User: The target is a PEP-CTERM protein-sorting domain-containing protein from Rubritalea.

Target sequence: MYTLATRKVYGLTFILLLSSLDGHSAIVAGQTIGVDFGTTAATNNFNSTNATGSFVMSSLIDTDGSTVSGVELSVAGIDFSNADPNIGAPSGAEPVVFNESNLLDFSGGFGSPVNTLTLNFTGLDDGLMYELDLVSAFDGRNLAVTVSAGGDSIIIDTTSVNPTARFAELTSSGGELLMTVQSSDAVVINALALTAASVPEPGSVSLLGLGSLLFLLKRRRN

Starting binder: MLTELQKLRLPSDDGEYDIRFKAFRDDDGRYIFLKAIYKRNDDGELVPVEERKLYPNLTDDDKDELLKAIKEQVVKLAKFYVGSDVELDIEEI

Predicted structure:
Amino acid sequence: MYTLATRKVYGLTFILLLSSLDGHSAIVAGQTIGVDFGTTAATNNFNSTNATGSFVMSSLIDTDGSTVSGVELSVAGIDFSNADPNIGAPSGAEPVVFNESNLLDFSGGFGSPVNTLTLNFTGLDDGLMYELDLVSAFDGRNLAVTVSAGGDSIIIDTTSVNPTARFAELTSSGGELLMTVQSSDAVVINALALTAASVPEPGSVSLLGLGSLLFLLKRRRN
Amino acid sequence: MLTELQKLRLPSDDGEYDIRFKAFRDDDGRYIFLKAIYKRNDDGELVPVEERKLYPNLTDDDKDELLKAIKEQVVKLAKFYVGSDVELDIEEI
């Protein structure tokens, strides 16, 4: 009875640990998840949305067309979705991951003294680092959009030749990466791209130092 | 199939803009605006500068409340495109 109960507990624990390790984030270093906002469907492997209000994007694909299991994007604050050919044609200074179908349309928020879009990736791998590229373009006037991620902020001139905020070396916590897009005028978002990168390995000197210390301690005991 | 709900015209008080919206509902129950923006050029003529489809965030069930919400949204969207300090009228057409 004791031996059978012990085996069942170890078996359950082992299954739970394996499930956690194989888990719920399929994102790996080198993958890019693109999101295209607006009424025009992307012609590249971007996840397109014309939804308004608050919503969740699931079953995301990377730029190679592969599904990134377990990663979702929660979006809030969208009051409209639009195609706008008067957002000037792409200048060519934008990050190369974006194409014209990503840049000529947008979703947005308006009608409050301060308008905020909230974007939250969930199911990310906390062991990776991320680069975010976010495009907020509007040719009518400079909306002065503030993009915030990872405790940092970048102000976009929405009329500039490259109206992109770029954040490097972001990390997730609990699988979450929160971004906000804010303006005291109106906010627009055309597209974003999240690229996963590996974290540099701990230095081999640290591992050798620990091994040498353990070896020295063992010899002192004799 | 689109079902037309309303047509609206929003001329600006300064005469620089004339904005038009047609509101529709599609077969899936989603609302669609067709937006047309006319802007006065250097020769003093109102010329079309934009014609686009957009999806507004509308959820009303009652017809009278829906038409009221359409008018409110159209005013806000027009001010978004031309600037919040631009005075606009609204007319059914």

All structures and binding outcomes here are computed, and none has been measured.

Would Lys76→Asn strengthen the binder's grip? This helix lysine rests against the target's Phe110.

Advisor: No, the predicted grip is far weaker, so the starting design remains the running best. Asn76 still touches that ring and hydrogen bonds appear elsewhere, but binder Arg30 loses its hold on target Asn50. Lysine's long stem may suit both the helix and the ring better.

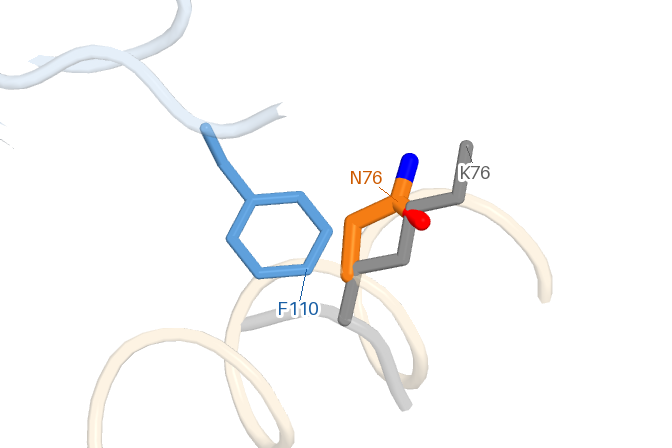
Lys76→Asn beside target Phe110, with the old side chain gray, the new one orange and target residues blue. Throughout, dashed lines are the polar contacts of just the one model drawn; only those that persist from model to model count as bonds in the text.

User: Would I regret ordering Gln6→Met? It sits on the binder's first strand, with no steady target contact.

Advisor: No, predicted binding improves, and this becomes the running best. Met6 makes no steady contact either, so the interface doesn't explain the gain.

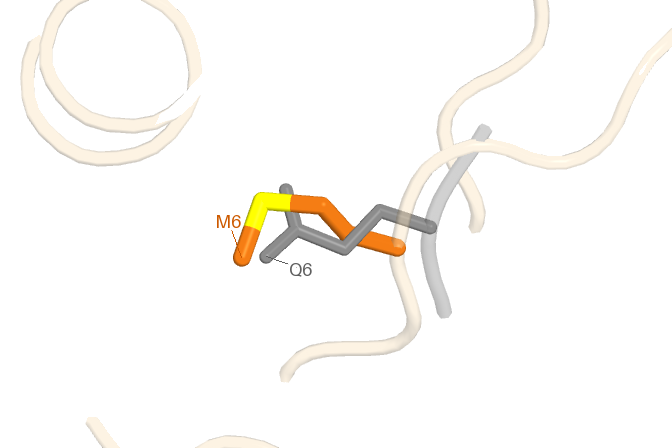
Gln6→Met, with no target residue close enough to draw.

User: Categorise Glu50→Asp/Arg52→Asn/Tyr81→Phe. On the binder's fourth strand, Glu50 lies near the target's like-charged Asp84, while Arg52 forms a salt bridge with Asp84 and touches Pro85. Helix residue Tyr81 hydrogen-bonds to target Asn82 and meets Phe106 and Phe138.

Advisor: Strongly affinity-reducing, by prediction. No reliable bound arrangement emerges, and this round can't apportion the blame.

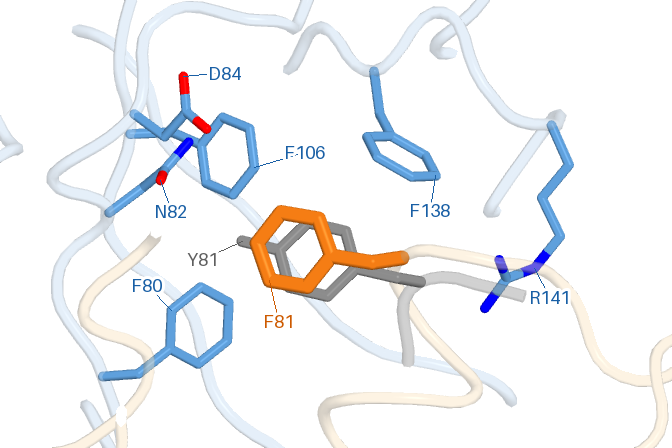
Tyr81→Phe among target Phe80, Asn82, Phe106 and Phe138.

User: Any binding penalty from Arg52→Asn alone, at the salt bridge to target Asp84?

Advisor: Yes, a large predicted penalty, with the binder's placement left uncertain. Asparagine is shorter and uncharged, so losing the salt bridge plausibly matters, at least with the rest of this sequence unchanged.

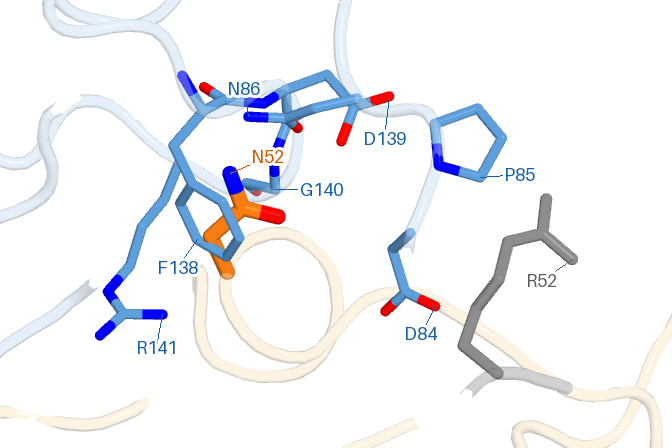
Arg52→Asn overlaid on the earlier pose, near target Asp84 and Pro85.

User: What would you expect from Arg52→Asn/Lys53→Pro/Tyr81→Phe? Besides the contacts of Arg52 and Tyr81, this involves strand residue Lys53, whose backbone hydrogen-bonds to that of target Ala83.

Advisor: Binding is predicted to be much weaker, and no convincing complex forms. Proline lacks a backbone NH and could disrupt the strand pairing, though its effect isn't isolated.

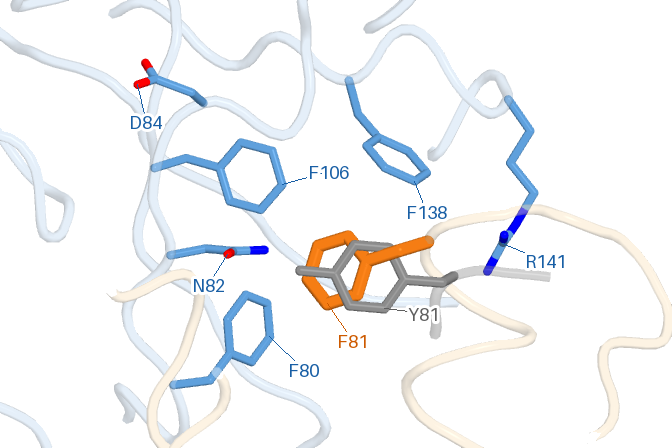
Tyr81→Phe with target Asn82, Phe106 and Phe138 nearby.

User: Is Glu50→Asp alone worse than the running best? That is the binder's acid near target Asp84.

Advisor: Yes, it's predicted to be far worse, with no dependable docking. The charge is unchanged, so the contacts explain little. Aspartate's poorer fit to strands may contribute.

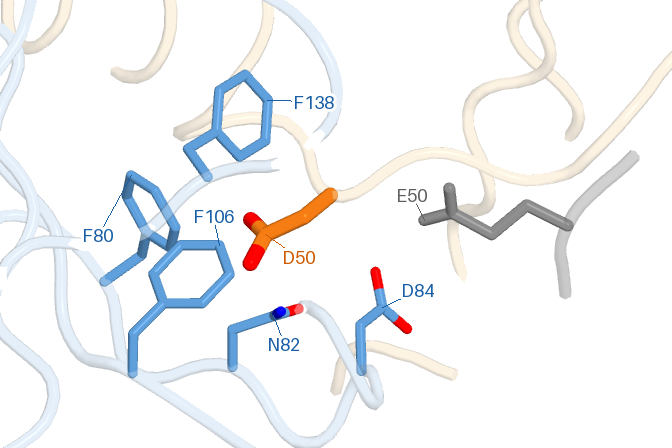
Glu50→Asp overlaid on the earlier pose, near target Asn82 and Asp84.

User: Would Arg52→Asn/Thr59→Lys/Tyr81→Phe strengthen the grip? Binder Thr59 is a loop residue with no steady contact. Arg52 pairs with target Asp84, and Tyr81 meets target Asn82, Phe106 and Phe138.

Advisor: Yes, predicted binding strengthens, and all three replacements join the running best. Binder Asn52 hydrogen-bonds to target Asn82 and touches Asp84, Phe81 nestles among the target's Phe80, Phe106 and Phe138, and Lys59 stays clear of the interface.

Asn52 may take over the polar role of the lost hydroxyl, leaving a plain ring in an oily patch. But that pair also appears in two variants predicted to be much weaker, so context matters and no single replacement earns the credit.

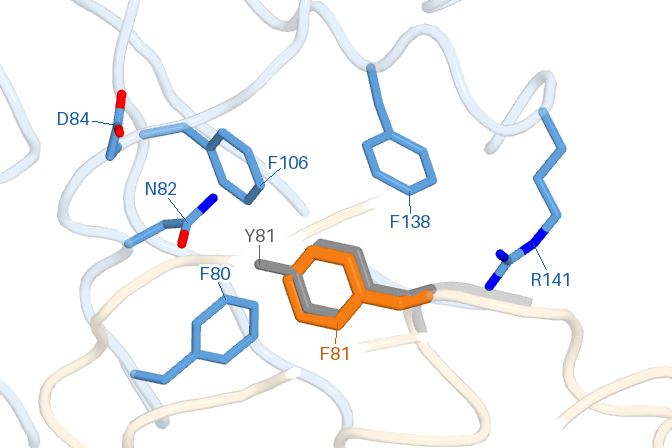
Tyr81→Phe beside target Phe80, Phe106 and Phe138.

User: Would I regret Asn52→Ala/Asn57→Ala/Lys76→Gly? Binder Asn52 bonds to target Asn82, loop residue Asn57 touches target Thr52 and pairs backbones with Asp79, and Lys76 leans on target Phe110.

Advisor: Probably, since predicted binding gets worse. Ala52 loses the hydrogen bond, Ala57 keeps the backbone pairing but loses target Thr52, and Gly76 only grazes target Phe110. The smaller side chains seem to leave less to hold on with.

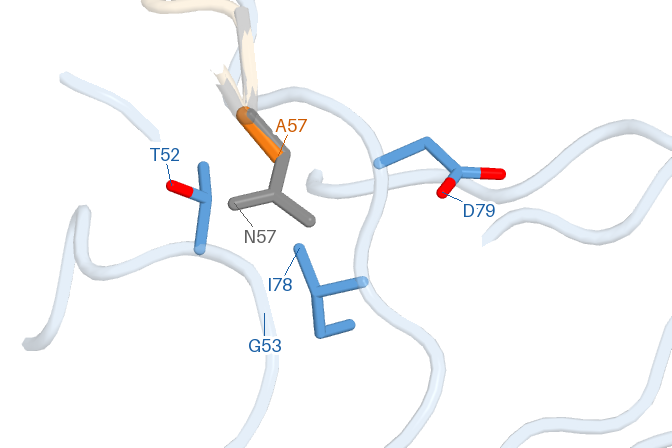
Asn57→Ala near target Thr52 and Asp79.

User: Categorise Arg30→Lys/Asn57→His/Phe80→Asn. Arg30, on the binder's third strand, hydrogen-bonds to target Asn50, and Asn57 meets target Thr52 and Asp79. The binder's helix residue Phe80 sits among the target's Phe80, Phe106, Phe138, Ala186 and Val188, its backbone bonding to Arg141.

Advisor: Predicted to be strongly affinity-reducing, without a trustworthy bound structure. A small polar amide in that hydrophobic pocket is a likely cause, though the other replacements may contribute.

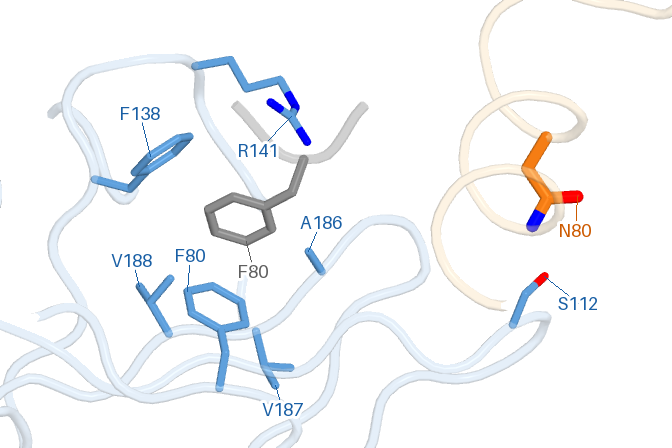
Phe80→Asn overlaid on the earlier pose, near target Phe80, Phe138 and Val188.

User: Any penalty from Leu54→Met/Tyr55→Glu/Leu77→Phe? On the binder's fourth strand, Leu54 touches target Asn82, while Tyr55 lies against target Thr39, Asn50 and Ser81, pairing backbones with Ser81. Helix residue Leu77 contacts the target's Phe80 and Phe110.

Advisor: Yes, a large one in the prediction. Met54 shifts to target Phe80, Glu55 keeps the backbone pairing and bonds to target Asn50, and Phe77 meets the same rings. However, binder Arg30 and Asn52 lose their hydrogen bonds to target Asn50 and Asn82. The new contacts may displace more useful ones.

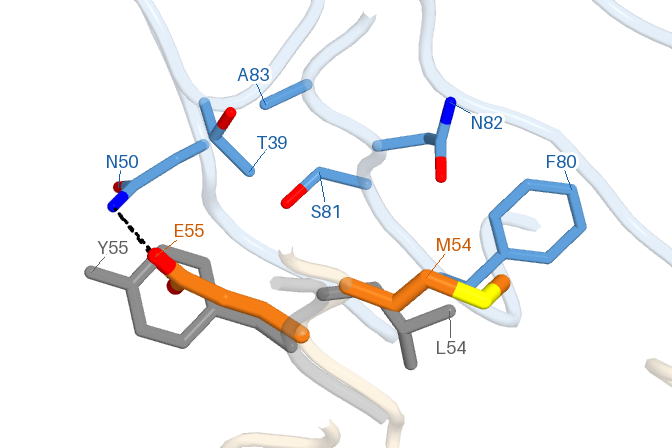
Tyr55→Glu/Leu54→Met near target Thr39, Asn50, Ser81 and Asn82.

User: What should Leu54→Gln/Tyr55→Trp/Asn57→Asp do to binding? These binder positions run along target Asn82, Ser81 and Asp79, respectively.

Advisor: They are expected to weaken it greatly, and the model can't place the binder with confidence. Asp57 would bring a negative charge beside target Asp79, and tryptophan may crowd the paired strands, but neither is tested alone.

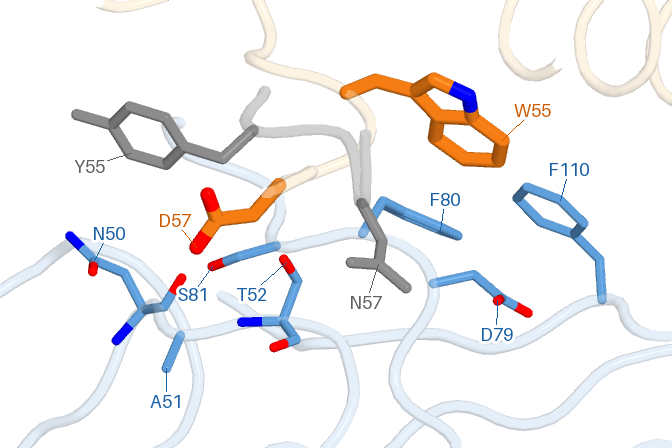
Tyr55→Trp/Asn57→Asp overlaid on the earlier pose, near target Asn50, Thr52, Asp79 and Ser81.

User: Is Glu50→Asp worse than the current running best, where binder Glu50 only brushes target Asn86?

Advisor: Yes, again far worse by prediction, with no settled complex. So faint a contact can't explain that, which suggests an effect on the binder's own strand.

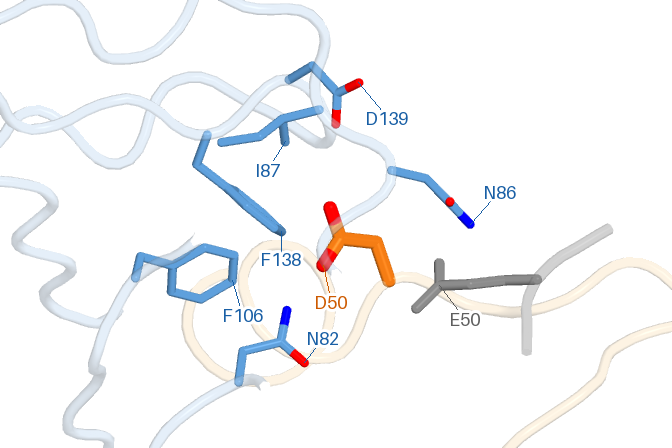
Glu50→Asp overlaid on the earlier pose, near target Asn82 and Asn86.

User: Would Arg30→Leu/Lys53→Gln/Phe80→Leu strengthen the grip? Binder Arg30 holds target Asn50, Lys53 pairs with target Ala83, and the binder's Phe80 fills the hydrophobic pocket.

Advisor: No, the computed grip is much weaker and the docking uncertain. Leucine can't make arginine's side-chain hydrogen bonds and may fill the pocket less well than phenylalanine. Either could matter.

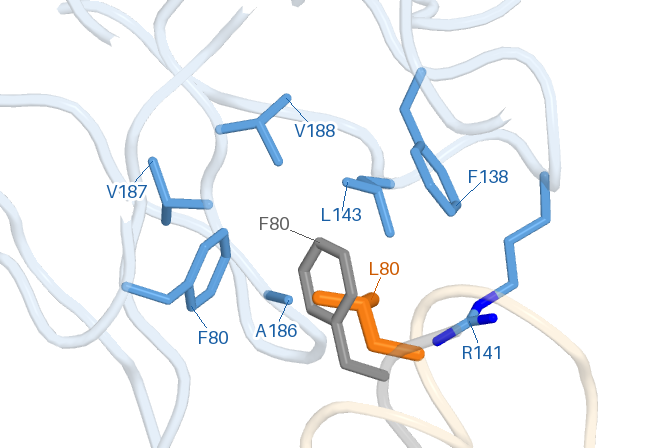
Phe80→Leu among target Phe80, Phe138, Ala186 and Val188.

User: Would I regret Asp13→His, in a binder loop with no steady target contact?

Advisor: Not really, as predicted binding is about the same, and the running best stands. His13 also stays off the target, which probably explains the tolerance, although binder Asn52 no longer touches target Asp84.

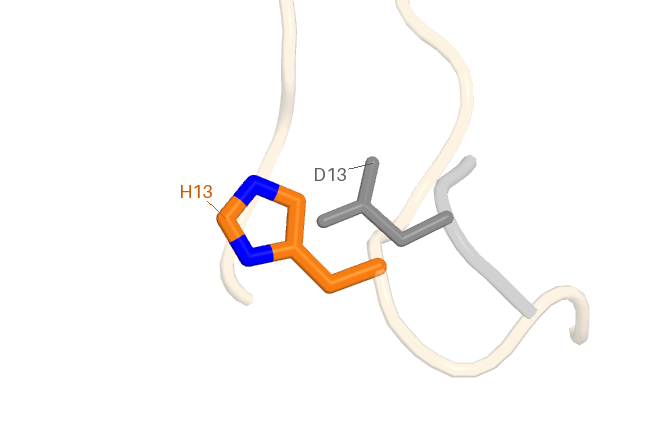
Asp13→His, with no target residue near enough to show.

User: Categorise Arg30→Glu/Glu51→Asp/Gln73→Asp. Binder Arg30 bonds to target Asn50, strand residue Glu51 skims target Asn86, and helix residue Gln73 skims target Asp79.

Advisor: Predicted to be strongly affinity-reducing, with no credible bound arrangement. Losing arginine's hydrogen-bond donors and adding negative charge near target Asp79 could both hurt.

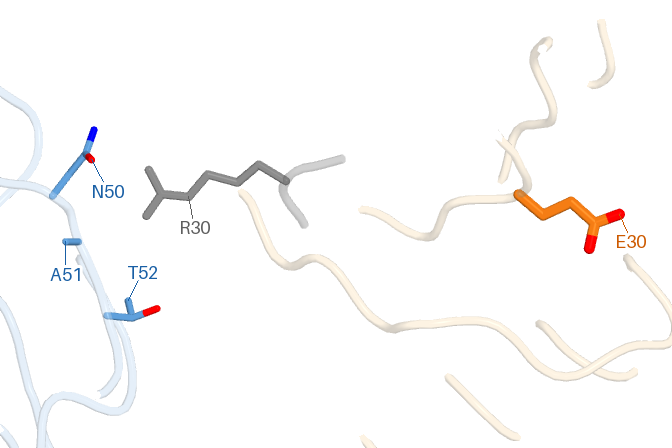
Arg30→Glu overlaid on the earlier pose, near target Asn50, Ala51 and Thr52.

User: Any penalty from Arg30→Ser alone? The arginine rests against target Asn50 and bonds to both its backbone and side chain.

Advisor: Yes, a predicted penalty. Ser30 makes no steady contact, presumably being too short to reach. Binder Asn52 trades its contact against target Asp84 for a hydrogen bond to that residue's backbone, which apparently doesn't compensate.

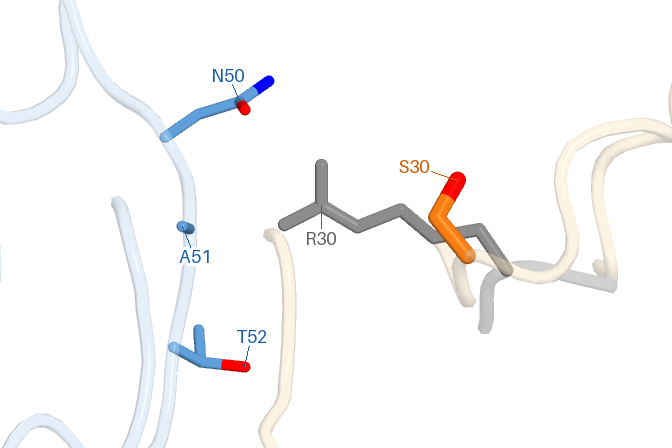
Arg30→Ser near target Asn50, Ala51 and Thr52.

User: What would you expect from Val49→Pro/Leu77→Glu/Lys79→Glu? Binder strand residue Val49 grazes target Asn86. On the helix, Leu77 contacts the target's Phe80 and Phe110, and Lys79 grazes target Arg141.

Advisor: Predicted binding is far weaker, with no reliable placement. Glu77 would push a charge against aromatic rings, and proline may distort the strand, though their effects can't be separated.

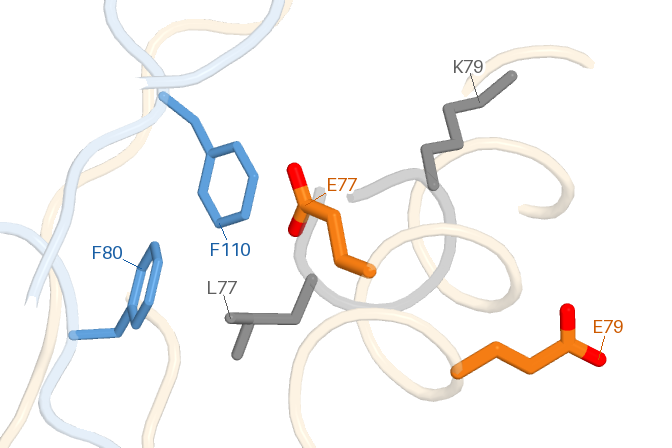
Leu77→Glu/Lys79→Glu near target Phe80 and Phe110.

User: Which design is best overall?

Advisor: The one carrying Gln6→Met/Arg52→Asn/Thr59→Lys/Tyr81→Phe. It is predicted to bind far better than the start, with a confidently modelled interface.

Final binder: MLTELMKLRLPSDDGEYDIRFKAFRDDDGRYIFLKAIYKRNDDGELVPVEENKLYPNLKDDDKDELLKAIKEQVVKLAKFFVGSDVELDIEEI

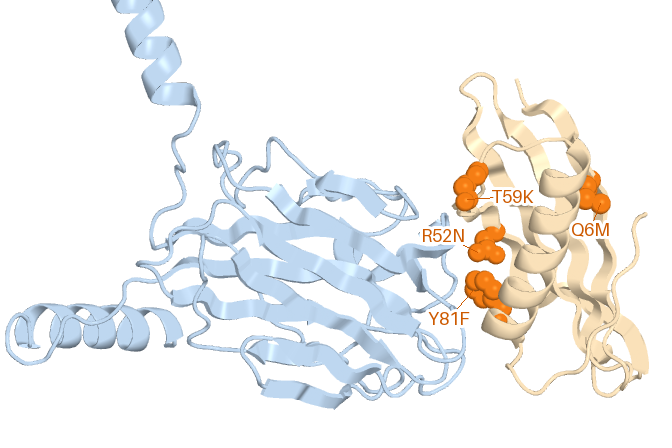
The final complex, with the target pale blue, the binder pale orange and side chains that differ from the start as orange spheres.

User: What does this target want from a binder?

Advisor: The predictions favor a paired strand next to a hydrophobic helix face. Binder Lys53, Tyr55 and Asn57 bond backbone to backbone with target Ala83, Ser81 and Asp79, while Leu54 touches target Asn82. On the helix, the binder's Phe80 and Phe81 supply rings for the target's Phe80, Phe106 and Phe138, and Leu77 and the long Lys76 cover target Phe110.

Around these, the predictions favor binder Arg30 as a long hydrogen-bond donor to target Asn50. They favor binder Asn52 bonding to target Asn82 only in company with Lys59 and Phe81.

They disfavor shortening binder Arg30, Glu50 or Lys76, each of which costs predicted binding by itself. Combined replacements also suggest, less firmly, avoiding proline in the binder's fourth strand, polar or charged side chains in the hydrophobic patch, and new acids near target Asp79.